The target is cytochrome c from Alcaligenaceae.

Target sequence: MRKFGTLALAGALLAGLSLPGHAQFRDPQAAVKYRASTMVLLGAHFGRLAPVARKEAPFEQAAVQANVDVVKMLADLPWAAYAPGYEGGEARGDVWTNRDGFRKATEGFQAAVRQLDDAAQAGDFDAFRVAFGKVGQSCKACHDAFRVKK

Starting minibinder sequence: SREELEELFANFTKEELKLFRTILEVMLENAEAGEFDVSPERREEMIAQLEEAIDIIDDYIEKMDEEEQ

The predicted pose of the binder on its target:
């Protein structure tokens, strides 16, 4: 039995965090801590896939899927912490002044992550490499536009 | 469930467990403060699930600390 489907239960709890503008976090500092921790964890598990995508490590489907499942779980978590009122941390003000742009960036990232998961589940190494590249591009695009410093 | 969390956490490093613990701790604080838009029954369930997950993470971290790096 794949436990990642039921860590989607913990992720489903987290996905219910959509806020009508604020209130899911006690204060802006809590929101900053939450989203920063999520981003570091997401980067760690996505980064483990890079040697595989570069053909420097073997494409072992189970191991790849384990990291992809974590990336997929985390892909939905940080965005509630960017609601209006939670300015701060390494997030540029553009996150709040350009809500449509931020939303498109996060949706693009989430779509790329779903493509990565599809490829990993299929055991399709070529599709995995394409999707890995798209996720990486979406990370960079969002960071260039919305993160202080590159 | 507990078994599913334990299976996931077995694949985490100690630092990743600490990061995930931080995420869950913030969510627990929000749930205890009534910050989620959910029924009281749902909130109690969330609190219990978050507390259990944090306990499991703490057990794993303690075991890793005992093993010495």
């Amino acid at each position: 039995m794949r436990k990642f489907g039921t860590l989607a239960l913990a992720g489903a709890l987290l996905a219910g965090l959509s806020l009508p503008g604020h209130a899911q976090f006690r204060d802006p500092q809590a929101a900053v801590k939450y989203r920063a921790s999520t981003m570091v964890l997401l980067g760690a598990h996505f980064g483990r896939l890079a040697p595989v995508a570069r053909k420097e490590a073997p494409f072992e489907q189970a191991a790849v899927q384990a990291n992809v499942d974590v990336v997929k779980m985390l892909a939905d978590l940080p965005w509630a912490a960017y609601a209006p009122g939670y300015e701060g941390g390494e997030a540029r003000g553009d996150v709040w002044t350009n809500r449509d742009g931020f939303r498109k960036a996060t949706e693009g990232f989430q779509a790329a992550v779903r493509q990565l998961d599809d490829a990993a589940q299929a055991g399709d190494f070529d599709a995995f490499r394409v999707a890995f590249g798209k996720v990486g591009q979406s990370c960079k695009a969002c960071h260039d536009a919305f993160r202080v410093k590159k | 469930s507990r078994e599913e969390l334990e299976e996931l956490f077995a694949n985490f490093t100690k630092e990743e467990l600490k990061l995930f613990r931080t995420i869950l701790e913030v969510m627990l604080e929000n749930a205890e403060a009534g910050e989620f838009d959910v029924s009281p029954e749902r909130r109690e369930e969330m609190i219990a699930q978050l507390e259990e997950a944090i306990d499991i993470i703490d057990d794993y971290i303690e075991k890793m600390d005992e093993e010495e790096q």

All structures and binding effects described here are computed, not measured.

## Variant 1

What happens with p.Phe12Trp, in the binder's first loop, and p.Glu16Met, in helix 2?

Prediction: Affinity decreases sharply. Both original residues pack against target Leu41 and His45, and Glu16 also hydrogen-bonds to His45 and forms a salt bridge with target Arg48. Methionine cannot pair with that charge, and tryptophan may be too bulky, but the variant has no reliable pose to check.

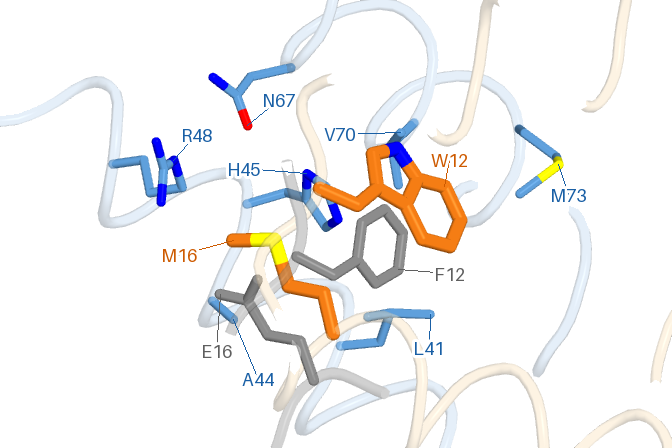
p.Phe12Trp and p.Glu16Met near target Leu41, His45 and Arg48, with old side chains gray, new ones orange and target residues blue. Throughout, dashed lines are the polar contacts of just the one model drawn; the text goes by what most predictions agree on, which may be fewer bonds.

## Variant 2

How does helix 2 take p.Leu19Pro and p.Asn30Met?

Prediction: The pair is expected to hurt. Leu19 covers target Ser37, Val40 and Leu41, while Asn30 hydrogen-bonds to the backbone of target Gln24 and Arg26. The new pose is uncertain, though proline plausibly disrupts the helix.

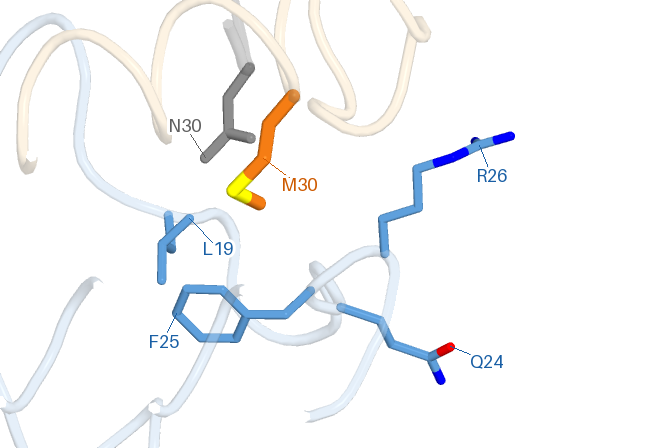
p.Asn30Met beside target Gln24, Phe25 and Arg26.

## Variant 3

What about p.Glu16Arg with p.Asn30Gln?

Prediction: Affinity decreases, again without a dependable pose. Arginine would put a positive charge near target Arg48, and the longer glutamine may miss Asn30's hydrogen bonds.

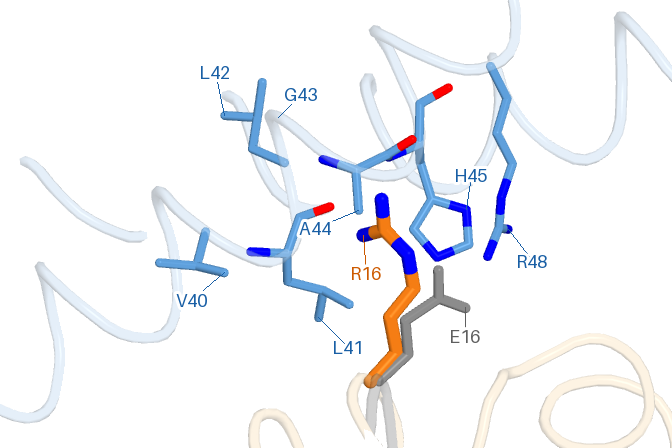
p.Glu16Arg, overlaid on the earlier pose, near target His45 and Arg48.

## Variant 4

Does p.Val26Ile, in helix 2, make a difference?

Prediction: It is expected to help, and this variant becomes the running best. Isoleucine keeps valine's packing against target Phe25 and Tyr34 and also reaches target Lys33. Its extra carbon probably fills the site better.

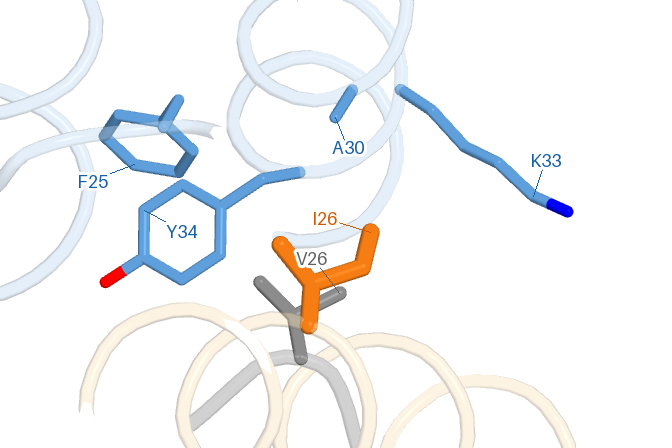
p.Val26Ile among target Phe25, Lys33 and Tyr34.

## Variant 5

What does p.Leu8Asn do in helix 1?

Prediction: Affinity decreases steeply, and no convincing pose emerges. Leu8 rests on target Val70 and Met73, a greasy surface that likely suits a polar amide poorly.

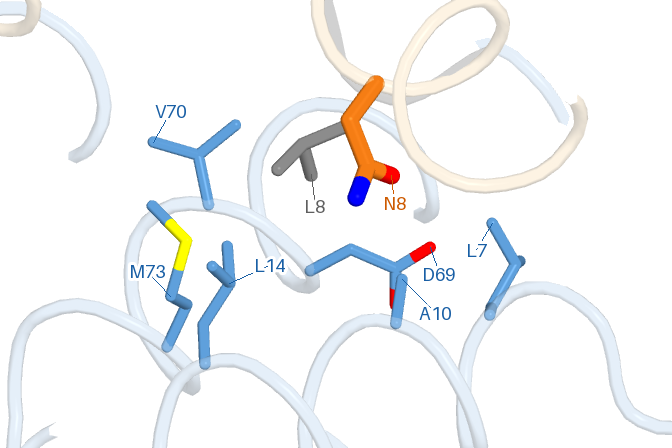
p.Leu8Asn, overlaid on the earlier pose, near target Val70 and Met73.

## Variant 6

How does p.Glu4Arg, in helix 1, fare with p.Asn30Ile?

Prediction: Affinity increases greatly, making this the running best. Arg4 gives up glutamate's contact with target Thr6, while Ile30 packs on target Gln24 and Phe25, as asparagine did. The pose shifts: binder Met27 reaches target Leu19, and binder Gln49 hydrogen-bonds to target Leu13's backbone. Isoleucine may suit the aromatic ring better, but neither replacement is tested alone.

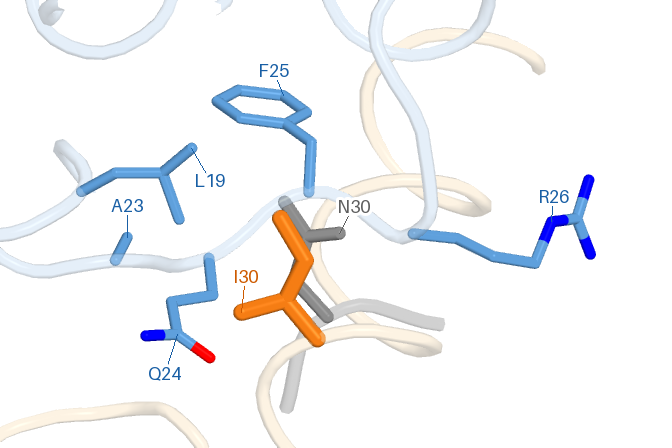
p.Asn30Ile beside target Gln24 and Phe25.

## Variant 7

What follows from p.Glu7Gln in helix 1 and p.Glu29Gly in helix 2?

Prediction: Affinity is essentially unchanged, so neither is kept. Position 7 has no stable target contact either way. Glycine removes Glu29's salt bridge with target Arg26, which therefore seems dispensable.

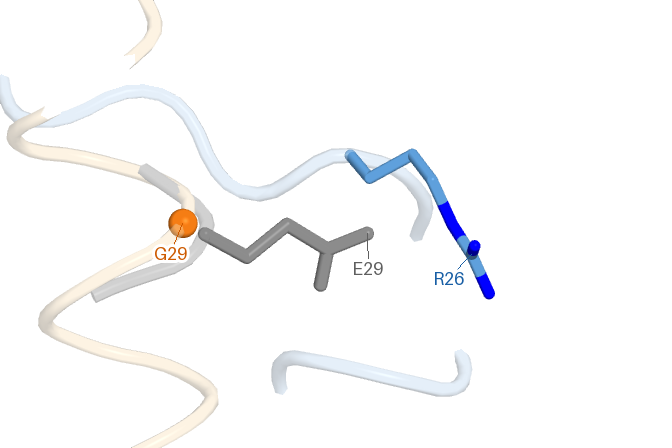
p.Glu29Gly near target Arg26.

## Variant 8

What if the reversal p.Arg4Glu accompanies p.Ile56Val in helix 3?

Prediction: This is expected to hurt. Neither original residue steadily touches the target, and of the new ones only Glu4 grazes it, at Leu9. Binder Leu8 loses target Val70, but the contacts do not show which replacement is responsible.

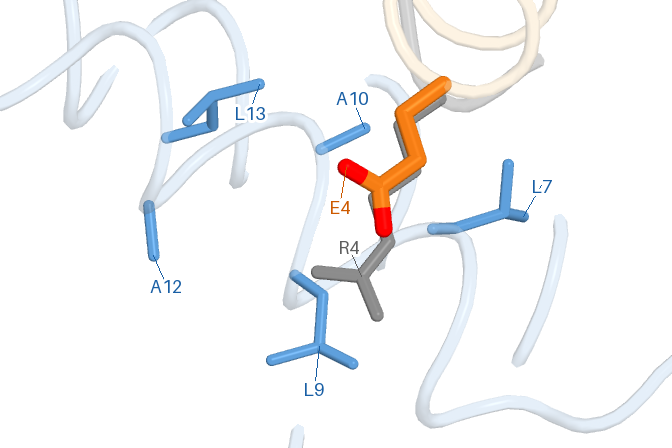
p.Arg4Glu near target Leu9 and Leu13.

## Variant 9

How do p.Leu19Phe and p.Ile26Thr in helix 2 combine with p.Phe36Lys in the second loop and p.Arg42Tyr in helix 3?

Prediction: Affinity decreases. Phe19 adds contact with target Ser37, and Tyr42 hydrogen-bonds to target Gly16's backbone. However, Thr26 no longer reaches target Lys33, and Lys36 loses phenylalanine's packing on target Leu19 and Pro20. The lost nonpolar contact may outweigh the gains.

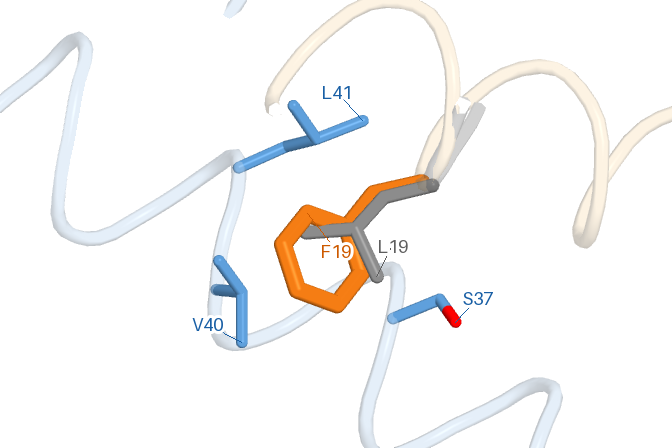
p.Leu19Phe against target Ser37, Val40 and Leu41.

## Variant 10

Does p.Leu50Val, in helix 3, matter?

Prediction: Affinity holds about steady, and Leu50 stays. Both side chains merely brush target Leu17, so shortening this one probably costs little.

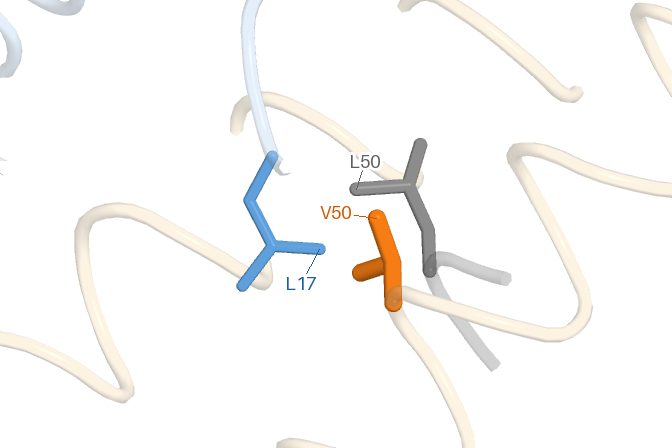
p.Leu50Val near target Leu17.

## Variant 11

What do p.Glu35Arg and p.Phe36Thr do in the second loop?

Prediction: They are expected to help, and both join the running best. Arg35 keeps the packing on target Gln24, adds a backbone-to-backbone hydrogen bond with it, and reaches target Arg26. Thr36 trades target Leu19 for Ala23 while keeping Pro20. Binder Val38 and Gln49 gain contacts with target Pro20 and Gly16, respectively, suggesting that this region settles more closely against the target's loop.

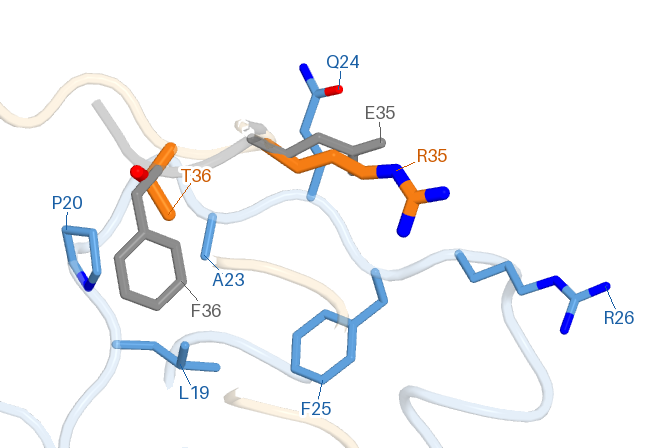
p.Glu35Arg and p.Phe36Thr along target Pro20, Ala23, Gln24 and Arg26.

## Variant 12

And p.Val38Met, in the same loop?

Prediction: Affinity barely moves, so Val38 remains. Both residues pack on target Pro20, and the extra length brings no new partner.

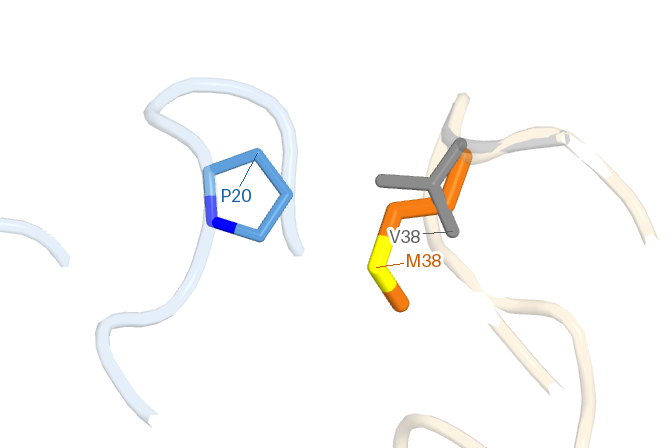
p.Val38Met beside target Pro20.

## Variant 13

What comes of p.Leu5Ala in helix 1, p.Ile23Val in helix 2, and p.Arg42Lys and p.Leu50Ile in helix 3?

Prediction: No real change is expected, and the running best stands. Val23 loses target Thr38 but keeps Tyr34 and Ser37, apparently enough. Ala5 drops a faint contact with target Leu17, Ile50 grazes that residue instead of packing on target Gly16, and position 42 stays unengaged.

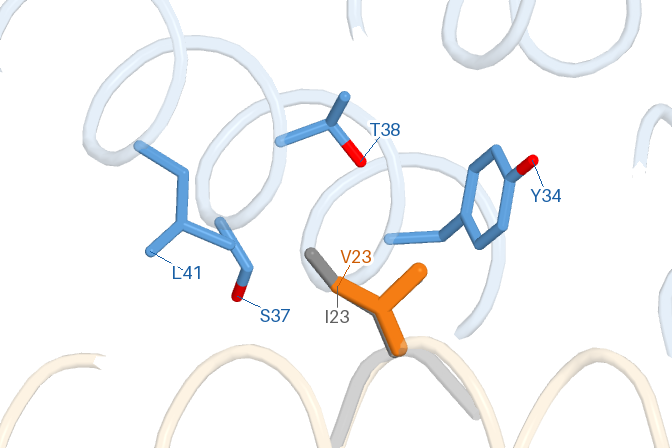
p.Ile23Val near target Tyr34, Ser37 and Thr38.

## Variant 14

How does helix 2 respond to p.Phe20Tyr and p.Ile30Leu?

Prediction: Affinity decreases. Tyr20 keeps target Leu41 and Met73 but loses Leu74, and Leu30 keeps target Leu19 and Phe25 but loses Gln24. The hydroxyl may be unwelcome in a hydrophobic patch, or leucine's different branching may fit less well.

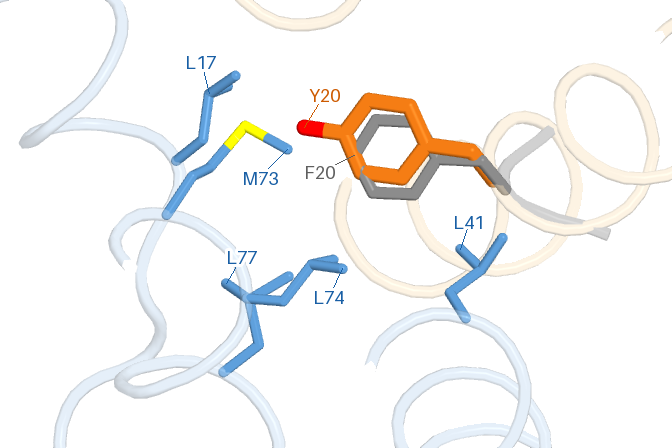
p.Phe20Tyr among target Leu41, Met73 and Leu74.

## Variant 15

What is the effect of p.Glu16Ala with the loop replacement p.Asp37Asn?

Prediction: The combination is expected to hurt. Ala16 only skims target Leu41 and His45, losing the hydrogen bond and the salt bridge to target Arg48. Asn37 adds a hydrogen bond to target His22, which seemingly cannot compensate.

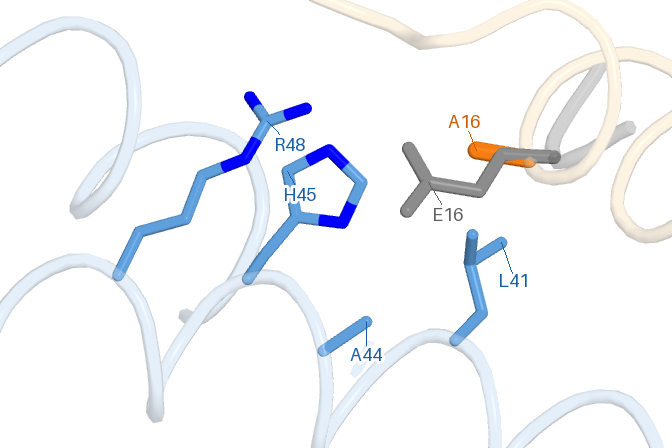
p.Glu16Ala facing target Leu41, His45 and Arg48.

## Variant 16

Where do p.Arg4Tyr, p.Glu16Asn, p.Arg35Gln and p.Leu50Ala lead?

Prediction: Affinity decreases by a wide margin. Asn16 retains only target Leu41, losing His45 and Arg48. Gln35 keeps the backbone bond to target Gln24 but loses Arg26, Tyr4 drops a light contact with target Leu13, and Ala50 leaves target Gly16. Losing Glu16 is a likely contributor, though it is not isolated.

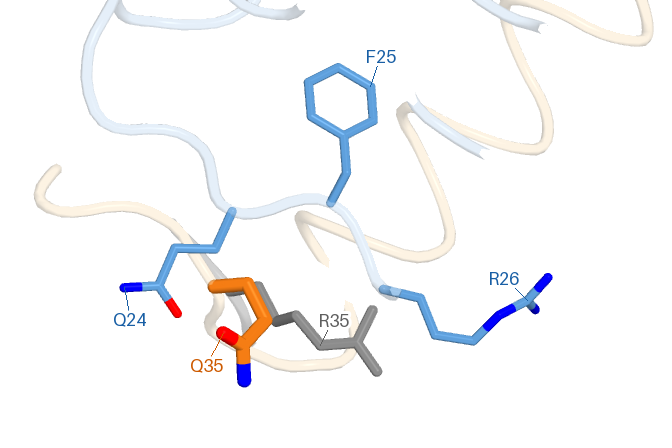
p.Arg35Gln beside target Gln24 and Arg26.

## Variant 17

What about p.Leu8Met and p.Asn11Leu in helix 1, together with p.Ile23Val and p.Asp37Gly?

Prediction: Affinity increases, and all four enter the running best. Met8 packs on target Leu14, whereas leucine met target Asp69 and Val70. Leu11 keeps its backbone hydrogen bond to target Arg48 and adds packing on target Ala66 and Asn67. Val23 again loses target Thr38, and Gly37 gives up target His22. Since Val23 also appears in a neutral variant, the new helix 1 packing is a plausible, unproven source of the gain.

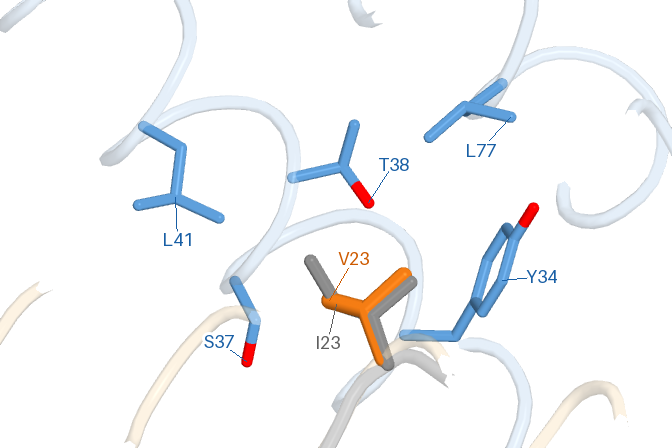
p.Ile23Val next to target Tyr34, Ser37 and Thr38.

## What this target wants

Variant 17 is the best design overall, with a confidently modelled interface and far higher predicted affinity than the start. It carries p.Glu4Arg, p.Leu8Met, p.Asn11Leu, p.Ile23Val, p.Val26Ile, p.Asn30Ile, p.Glu35Arg, p.Phe36Thr and p.Asp37Gly.

Final sequence: SRERLEEMFALFTKEELKLFRTVLEIMLEIAEAGRTGVSPERREEMIAQLEEAIDIIDDYIEKMDEEEQ

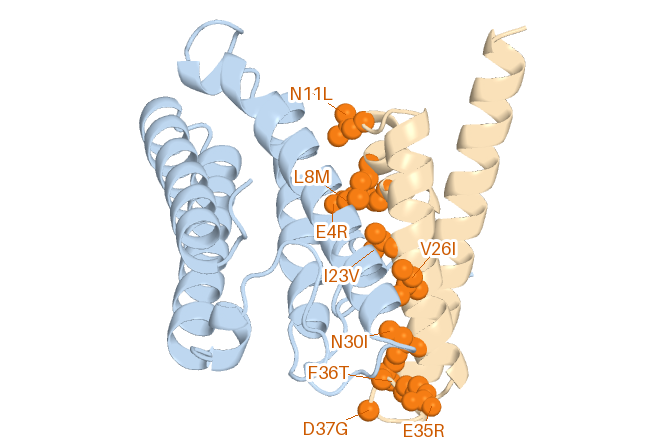
The final complex, with the target pale blue, the binder pale orange and side chains that differ from the start as orange spheres.

The predictions favor a mostly hydrophobic binder face centered on helix 2. Binder Phe12, Leu19 and Phe20 surround target Leu41, while Val23, Ile26, Met27 and Ile30 cover the region around target Tyr34 and Phe25. Isoleucine at 26 is the only gain traced to a single replacement.

The main polar anchor appears to be binder Glu16, facing target His45 and Arg48: every variant replacing it fares worse, although each carries other changes. The favored designs also have Arg4, nonpolar residues at 8 and 11, and Arg35 with Thr36 beside the target's Pro20–Gln24 loop. Binder positions 29, 38 and 50 look more forgiving.

The predictions argue most directly against asparagine at binder position 8. With less certainty, they disfavor proline at 19, added polarity at 20 or 26, and any loss of the acid at 16.